Scientist: The target is a carrier domain-containing protein from Nocardia: MNRAEVVAEIFALIKRFLPEYEGGNDESISFTAAGVDSLTTVDLIVASESKFGVEIPDTELPKLTTVSDLADYVMQHESDESGAA

The starting antibody Fv is: VH: EVQLVQSGAEVKKPGESLRISCKGSGYTFSRYFIEWVRQMPGKGLEWMGDIQPRFSIINYSPSFQGHVTISADKSISTAYLQWSSLKASDTAMYYCARNLTAGRGPFGYWGQGTLVTVSS VL: DIVMTQTPLSLPVTPGEPASISCKSSQSLFYGFFDKDLLTWYLQKPGQSPQLLIYWASNRASGVPDRFSGSGSGTDFTLKISRVEAEDVGVYYCQNGLRNPYTFGQGTKLEIK

A model of the two together, with the target as the first chain:
Amino acid sequence: MNRAEVVAEIFALIKRFLPEYEGGNDESISFTAAGVDSLTTVDLIVASESKFGVEIPDTELPKLTTVSDLADYVMQHESDESGAA
Amino acid sequence: EVQLVQSGAEVKKPGESLRISCKGSGYTFSRYFIEWVRQMPGKGLEWMGDIQPRFSIINYSPSFQGHVTISADKSISTAYLQWSSLKASDTAMYYCARNLTAGRGPFGYWGQGTLVTVSS
Amino acid sequence: DIVMTQTPLSLPVTPGEPASISCKSSQSLFYGFFDKDLLTWYLQKPGQSPQLLIYWASNRASGVPDRFSGSGSGTDFTLKISRVEAEDVGVYYCQNGLRNPYTFGQGTKLEIK
């Protein structure tokens, strides 16, 4: 997946819980400011790990506060495939 | 196999402090919520709160906010429920439970319970 | 708070006969993120910890006999036991799994007559 596709998929997950979500595609807003509470953030991270085939270490979790942060993490772990070339 | 083993029964007096424990084994402790449930003698189940150790998230039922403290020590796979000053009304069975799934989910695995008796 | 109301509160049953327990929530339990109703059923047998029976309204937990079934959506849910056995005695609880506080119903005590 390219980064734009990853971002779109993360917003699709958010909009399933928040169908009235009005933040548009602003990936830089914190999950809290977007109305995603702490429990829904857990669900989002767990669903993202499954969807994108990544594992997020405990040390990285506090750093992932926006859609952008999560997307960047996902892209960094998919770089191993491109780095193998 | 997933197991939750709770600390033993306690007999306390009003005003005393207490910490009870719930040790998880057979799974990666930090990845799952640990839930605390109270059952007063002859009564139903009451959700007290939970902790997700991986995310450092603690939630309390409004009925228990400020009355108990929930914590965990990931290094020994143990969750705690603590009172700073027990009341006679705290006499109950206390269960810990682990969610079936890593996120929001049903309480899939239950500890054996810790009976706490608070009396003069 | 989401209020969970169970009926009946006491359920005497003859062995081999069906049983049905209703659980109604004061608000919808539908969680769009999972596309599921987050209604859970537990059984607490005499002297034991609660055990998970049904989750997401209709999913049987591992090891639960197929005589147990859950149904319903939104605010109205039902647990059915097609043929009650002596080992089914205990207190049945429904629970809101959607939001804090994760309230339980009052319990339904199933007894053999």
């Amino acid at each position: 997946m390219n980064r734009a596709e990853v971002v779109a998929e993360i917003f699709a997950l958010i909009k399933r819980f928040l169908p009235e979500y009005e933040g548009g595609n602003d990936e830089s807003i914190s999950f809290t400011a977007a109305g995603v509470d702490s429990l829904t953030t857990v669900d989002l991270i767990v669903a993202s790990e499954s969807k994108f085939g990544v594992e997020i270490p405990d040390t990285e979790l506090p750093k992932l506060t926006t859609v952008s942060d999560l997307a960047d993490y996902v892209m960094q772990h998919e770089s191993d495939e491109s780095g193998a070339a | 196999e997933v197991q939750l083993v709770q600390s033993g029964a306690e007999v306390k007096k009003p005003g005393e402090s207490l910490r009870i424990s719930c040790k998880g084994s057979g799974y990666t402790f930090s990845r799952y919520f640990i839930e605390w449930v109270r059952q007063m003698p002859g009564k139903g189940l009451e959700w007290m709160g939970d902790i997700q150790p991986r995310f450092s998230i603690i939630n309390y039922s409004p009925s228990f906010q400020g009355h108990v403290t929930i914590s965990a020590d990931k290094s020994i796979s143990t969750a705690y429920l603590q009172w700073s000053s027990l009341k006679a009304s705290d006499t109950a069975m206390y269960y810990c439970a682990r969610n079936l799934t890593a996120g929001r989910g049903p309480f899939g695995y239950w500890g054996q319970g810790t009976l706490v008796t608070v009396s003069s | 708070d989401i209020v969970m109301t169970q009926t009946p509160l006491s359920l005497p049953v003859t062995p081999g006969e069906p049983a049905s327990i209703s659980c109604k929530s004061s608000q919808s339990l539908f969680y769009g993120f999972f596309d599921k109703d987050l209604l859970t059923w537990y059984l607490q047998k005499p002297g034991q910890s609660p055990q998970l029976l049904i989750y997401w309204a209709s999913n049987r937990a591992s090891g639960v006999p197929d005589r147990f079934s859950g149904s319903g959506s939104g605010t109205d849910f039902t647990l059915k036991i097609s043929r009650v056995e002596a080992e089914d005695v205990g207190v049945y609880y429904c629970q809101n799994g959607l939001r804090n506080p994760y309230t339980f119903g009052q319990g339904t005590k199933l007894e053999i007559k």

What is the site like?

Colleague: It is mostly helical. The target offers hydrophobic Phe17, Leu39, Val42, Ile45, Val46 and Leu61, alongside acidic Asp43, Glu49 and Asp58. Numbering is sequential along each chain; binder residues carry VH or VL, and unprefixed residues are the target's. All structures and binding effects here are computed predictions, not laboratory measurements.

Scientist: Does the VL Y31D mutant bind less or more avidly than the starting design?

Colleague: Far less avidly, by prediction. VL Tyr31 lies against Phe17 and Asp43 and hydrogen-bonds to the latter. The mutant cannot be placed reliably, but aspartate probably sacrifices the ring's packing while setting one negative charge beside another.

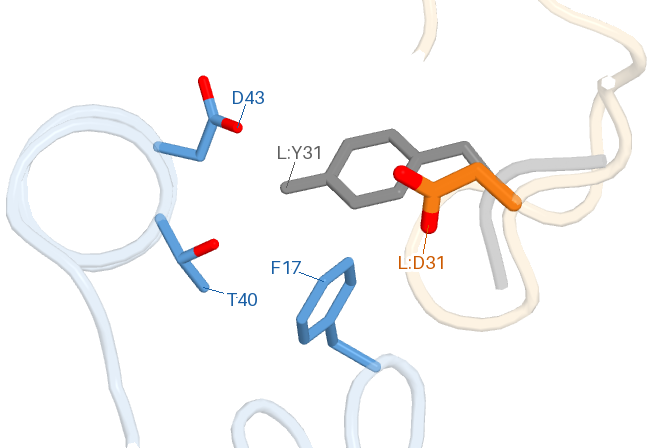
VL Y31D is overlaid on the earlier pose, with the old side chain gray, the new orange, and target Phe17, Thr40 and Asp43 blue. Only one of the repeated predictions is pictured each time, with dashes for its possible hydrogen bonds; only those that persist from model to model count as bonds in the text.

Scientist: Would VL F34S outcompete the starting design for the target?

Colleague: Plausibly not; they are predicted to be evenly matched. VL Phe34 only grazes Arg16 and Asp43, and serine makes no lasting contact, so little seems to be lost. The start remains the working design.

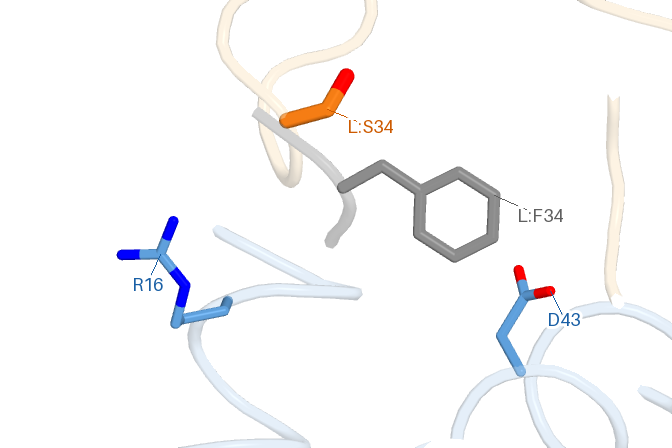
VL F34S is shown with target Arg16 and Asp43.

Scientist: Say what VH G103A does to the interaction.

Colleague: It tightens the predicted interaction and joins the working design. Glycine merely brushes Val42, Asp43 and Val46, whereas alanine rests against Asp43. The added methyl may fill a small gap and steady CDR-H3.

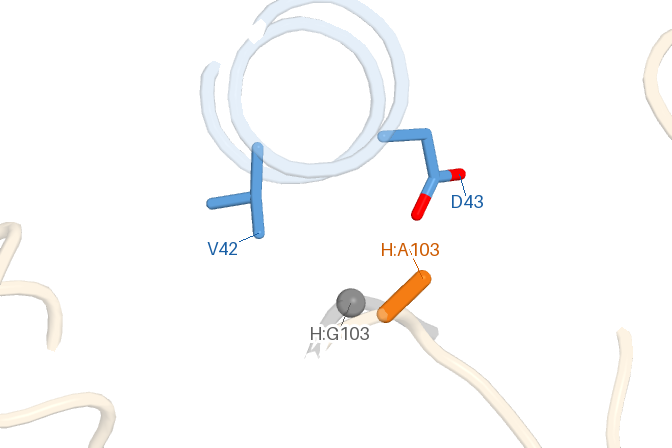
VH G103A is shown with target Val42 and Asp43.

Scientist: Predict the consequence of VH F33V for target engagement.

Colleague: Much weaker engagement is expected. VH Phe33, in CDR-H1, covers Leu39 and Val42. No dependable binding arrangement emerges with valine, which is hydrophobic too but presumably too short to cover that pair.

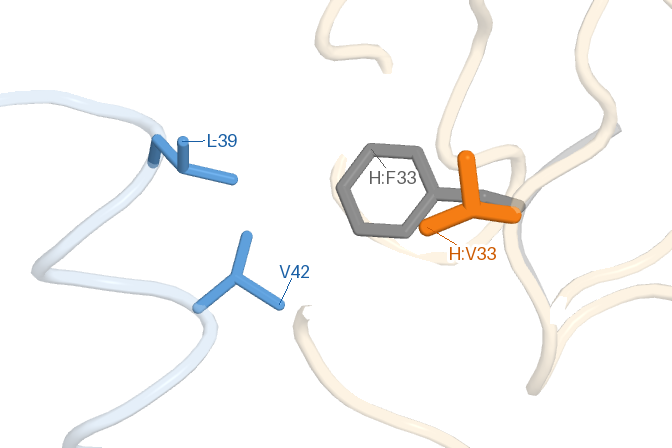
VH F33V is shown with target Leu39 and Val42.

Scientist: Does VH R54Y bind less or more avidly than the working design?

Colleague: Far less avidly, as modelled. VH Arg54, in CDR-H2, forms salt bridges with Glu49 and Asp58, hydrogen-bonds to the Ile56 backbone and leans on Leu61. The mutant's placement is uncertain, but neutral tyrosine cannot replace those charge pairs.

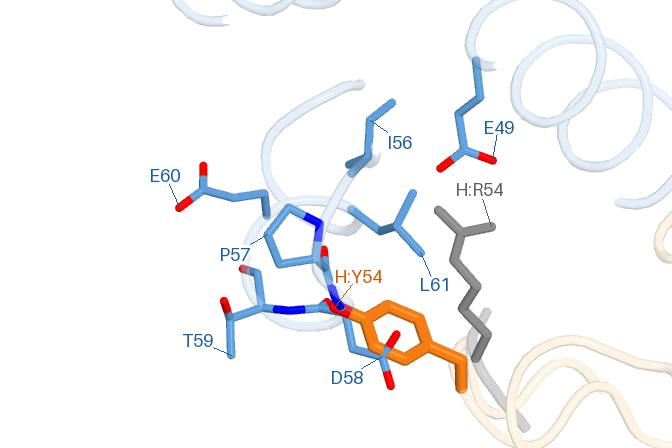
VH R54Y is overlaid on the earlier pose, near target Glu49, Ile56, Asp58 and Leu61.

Scientist: Would VH F55L outcompete the working design?

Colleague: No, it is predicted to lose heavily. VH Phe55 spans Val42, Ile45 and Leu61. Leucine yields no trustworthy complex; my inference is that this patch needs the ring's breadth as well as its hydrophobicity.

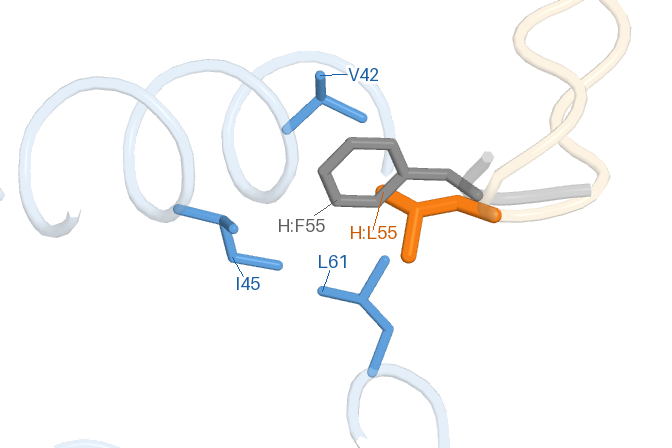
VH F55L is shown with target Val42, Ile45 and Leu61.

Scientist: What does VH R104S do to the interaction?

Colleague: It loosens the modelled interaction. VH Arg104, in CDR-H3, touches Leu39, hydrogen-bonds to Thr40, and holds Asp43 through a salt bridge and a backbone hydrogen bond. Serine still hydrogen-bonds to Asp43 but gives up the charge pair and the reach to Leu39 and Thr40. VL Tyr31 also stops packing against Asp43.

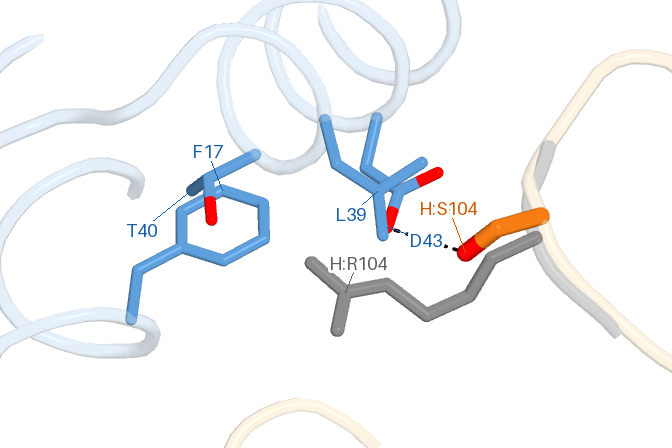
VH R104S is shown with target Phe17, Leu39, Thr40 and Asp43.

Scientist: Predict how VH R104P affects engagement.

Colleague: Expect much weaker engagement, with no reliable placement of the mutant. Proline has neither arginine's charge nor a backbone NH, so it probably forfeits both holds on Asp43, and it may distort the loop.

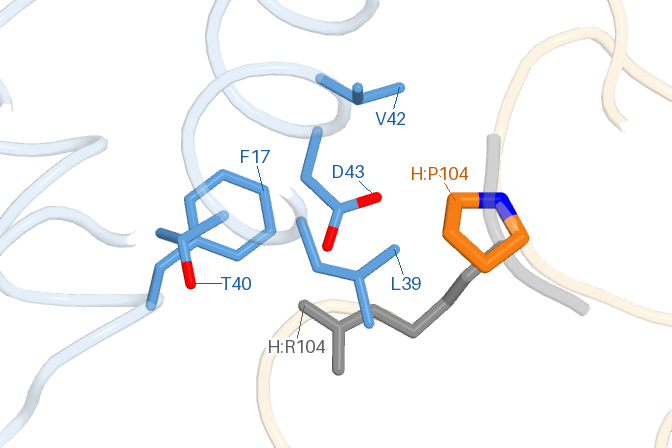
VH R104P is shown with target Leu39, Thr40, Val42 and Asp43.

Scientist: Does VH I57L bind less or more avidly?

Colleague: Far more avidly, by prediction, so the working design takes this change. Both side chains sit against Ser38, and the contacts do not explain the gain. Perhaps moving the branch away from the backbone lets CDR-H2 fit more comfortably.

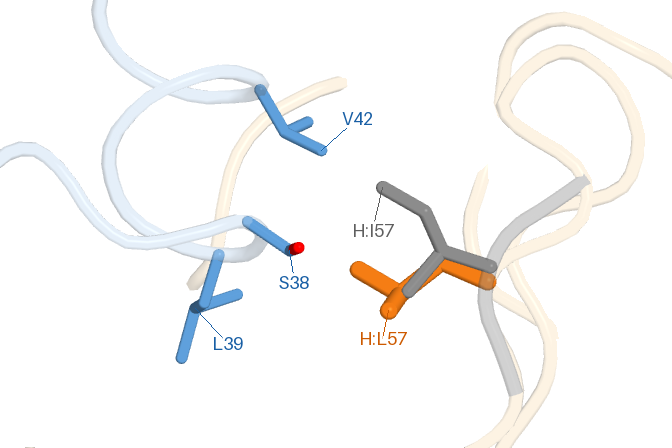
VH I57L is shown with target Ser38, Leu39 and Val42.

Scientist: Would VH L100G outcompete this working design?

Colleague: No, it is expected to lose by a wide margin. Neither residue consistently touches the target, yet the binder shifts. VH Phe33 loses Leu39 and VH Ala103 loses Asp43 and Val46, although VH Phe55 picks up Val46. Leucine may brace CDR-H3 in a way flexible glycine cannot.

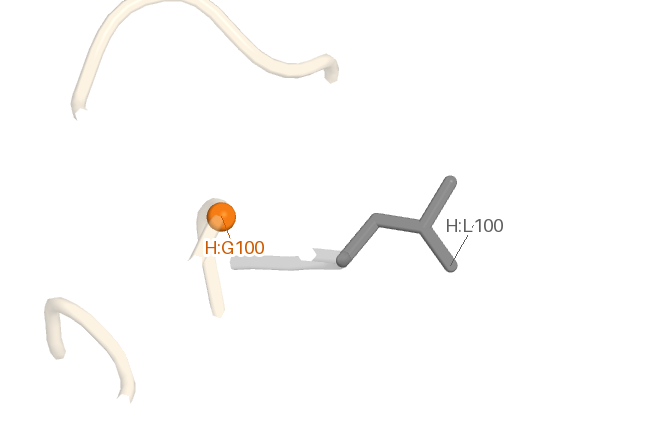
VH L100G is shown with no target residue close enough to draw.

Scientist: Say what VH R104H does to the interaction.

Colleague: It greatly loosens the computed interaction. Histidine touches Leu39 and hydrogen-bonds to Asp43, but the salt bridge, backbone bond and Thr40 bond disappear. VH Leu57 gains Leu39, while VH Ala103 and VL Tyr31 lose packing against Asp43, and the alanine also leaves Val46. A shorter, mostly neutral ring seems a poor substitute for arginine.

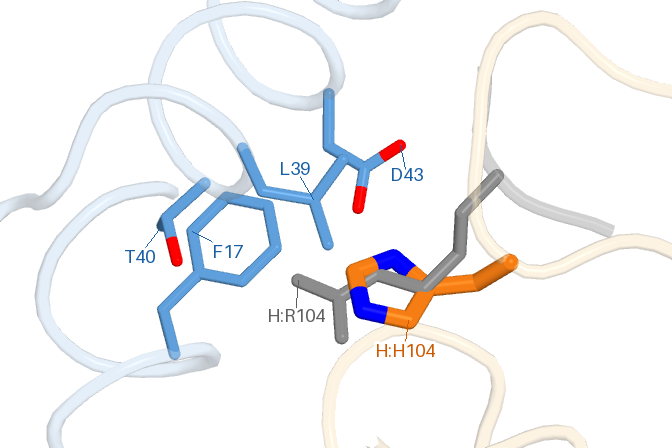
VH R104H is shown with target Phe17, Leu39, Thr40 and Asp43.

Scientist: Predict the consequence of VL F33G for engagement.

Colleague: Much stronger engagement is predicted, and the change enters the working design. VL Phe33 contacts Leu13, Phe17, Asp43, Leu44 and Ala47, and its backbone hydrogen-bonds to Arg16. Glycine only skims Arg16 and Phe17. However, VL Phe34 now settles against Phe17 and Asp43, and VH Arg54 gains packing against Asp58. Removing one ring may let CDR-L1 seat its neighbour better.

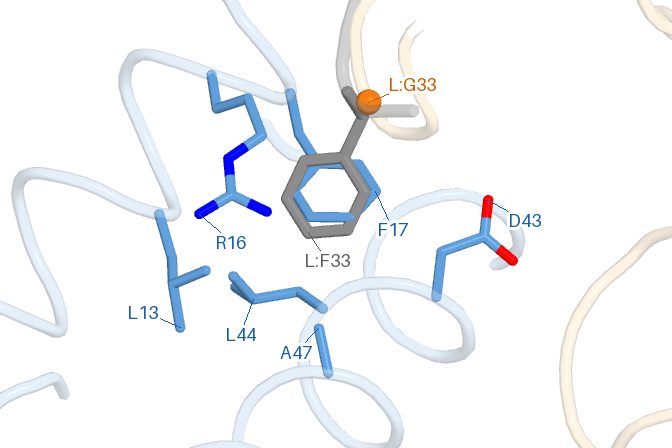
VL F33G is shown with target Leu13, Arg16, Phe17, Asp43, Leu44 and Ala47.

Scientist: Does VL F34L bind less or more avidly than that design?

Colleague: Less avidly, as modelled. Leucine fails to keep the ring's contacts with Phe17 and Asp43. VH Arg104 also loses its Thr40 bond, plus its packing and backbone bond to Asp43. Serine's earlier neutrality suggests that this ring matters only once VL F33G brings it into the interface.

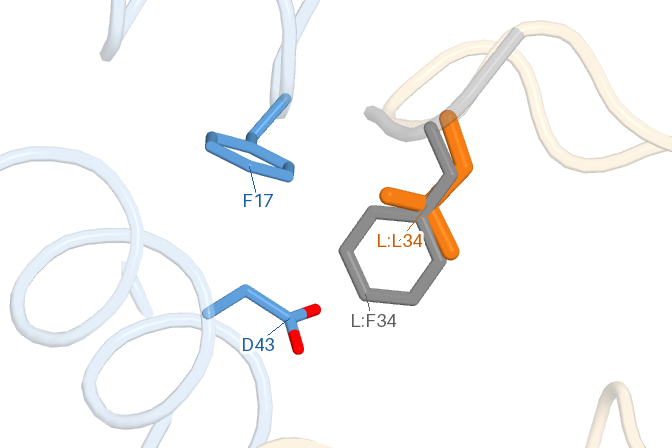
VL F34L is shown with target Phe17 and Asp43.

Scientist: Would VH F33S outcompete the working design?

Colleague: No, it is predicted to fall far behind. Serine abandons Leu39 and Val42. VH Gln52 gains contact with Val42 and VH Arg54 regains a salt bridge to Asp58, apparently without compensating. As with valine, a small side chain seems unable to replace the ring.

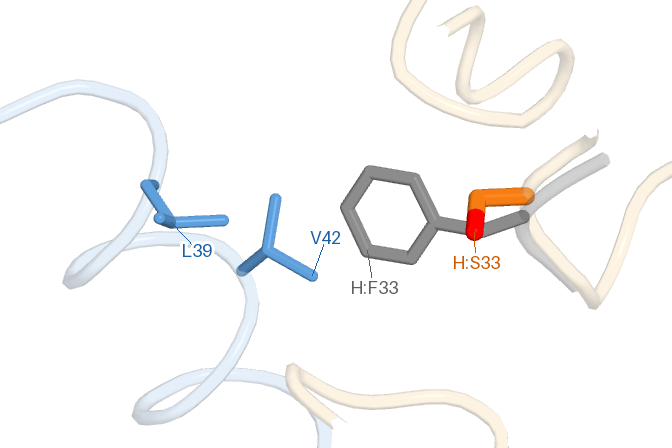
VH F33S is shown with target Leu39 and Val42.

Scientist: What does VH R54N do to the interaction?

Colleague: It sharply loosens the predicted interaction. Asparagine keeps contact with Asp58 and Leu61, but trades the Ile56 backbone bond for one to Asp58's backbone and loses the Glu49 salt bridge. Elsewhere, VH Phe55 leaves Ile45, VH Ala102 leaves Val46, and framework VH Lys74 loses its Asp58 salt bridge. Together with tyrosine, this suggests a need for long reach and positive charge.

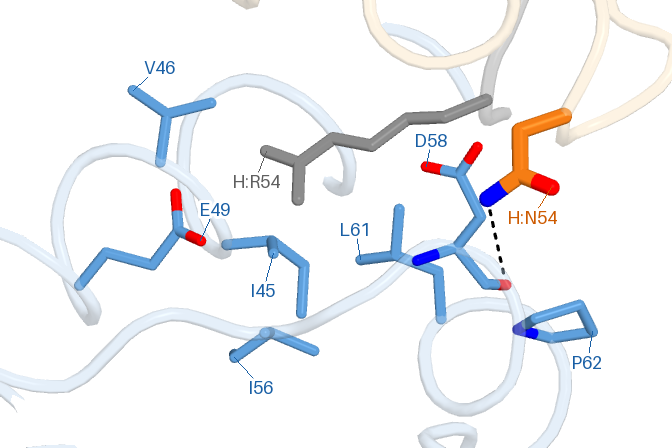
VH R54N is shown with target Glu49, Ile56, Asp58 and Leu61.

Scientist: Predict how VL Y31W affects engagement.

Colleague: Weaker engagement is expected. Tryptophan keeps Phe17 but loses tyrosine's packing and hydrogen bond with Asp43. VH Ala103 also leaves Asp43, and VH Arg104 loses its Thr40 bond and backbone bond to Asp43. The bulkier ring, lacking a hydroxyl, probably unsettles this network.

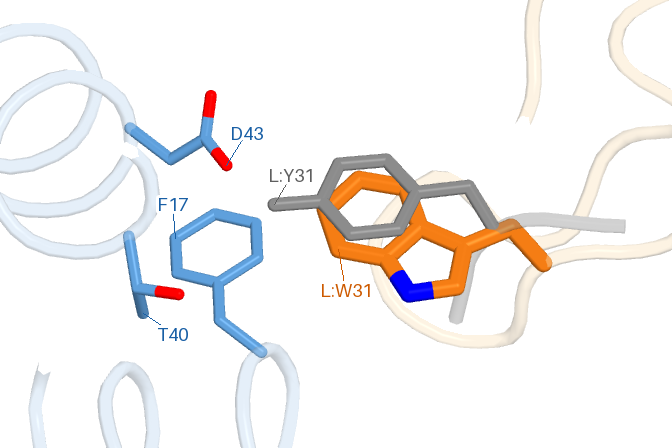
VL Y31W is shown with target Phe17, Thr40 and Asp43.

Scientist: Which design comes out best overall?

Colleague: The one carrying VH G103A, VH I57L and VL F33G. Its interface is confidently modelled, and its predicted binding is far better than the start's: VH: EVQLVQSGAEVKKPGESLRISCKGSGYTFSRYFIEWVRQMPGKGLEWMGDIQPRFSLINYSPSFQGHVTISADKSISTAYLQWSSLKASDTAMYYCARNLTAARGPFGYWGQGTLVTVSS VL: DIVMTQTPLSLPVTPGEPASISCKSSQSLFYGGFDKDLLTWYLQKPGQSPQLLIYWASNRASGVPDRFSGSGSGTDFTLKISRVEAEDVGVYYCQNGLRNPYTFGQGTKLEIK

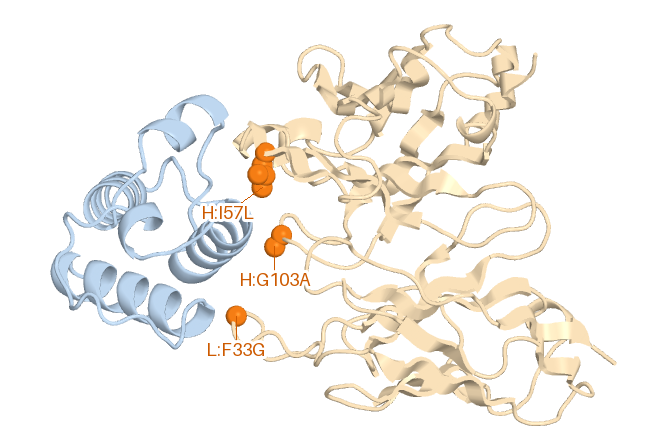
The whole final complex shows the target pale blue, the binder pale orange, and the changed side chains as orange spheres.

Scientist: What does this target want from a binder?

Colleague: The predictions favor arginines facing the acids and aromatic rings over the hydrophobic patches. VH Arg54 reaches Glu49 and Asp58, while VH Arg104 pairs with Asp43. VH Phe33 and VH Phe55 cover the surface around Val42. VL Tyr31 and VL Phe34 meet Phe17 and Asp43, with tyrosine adding a hydrogen bond.

Around those anchors, they favor alanine at VH 103, leucine at VH 57 and glycine at VL 33, where a ring rich in contacts fares worse than no side chain. They argue against neutralizing either arginine, shrinking the anchoring rings, swapping VL Tyr31 for an acid or a bulkier ring, or stripping VH Leu100 to glycine just because it lacks steady target contact.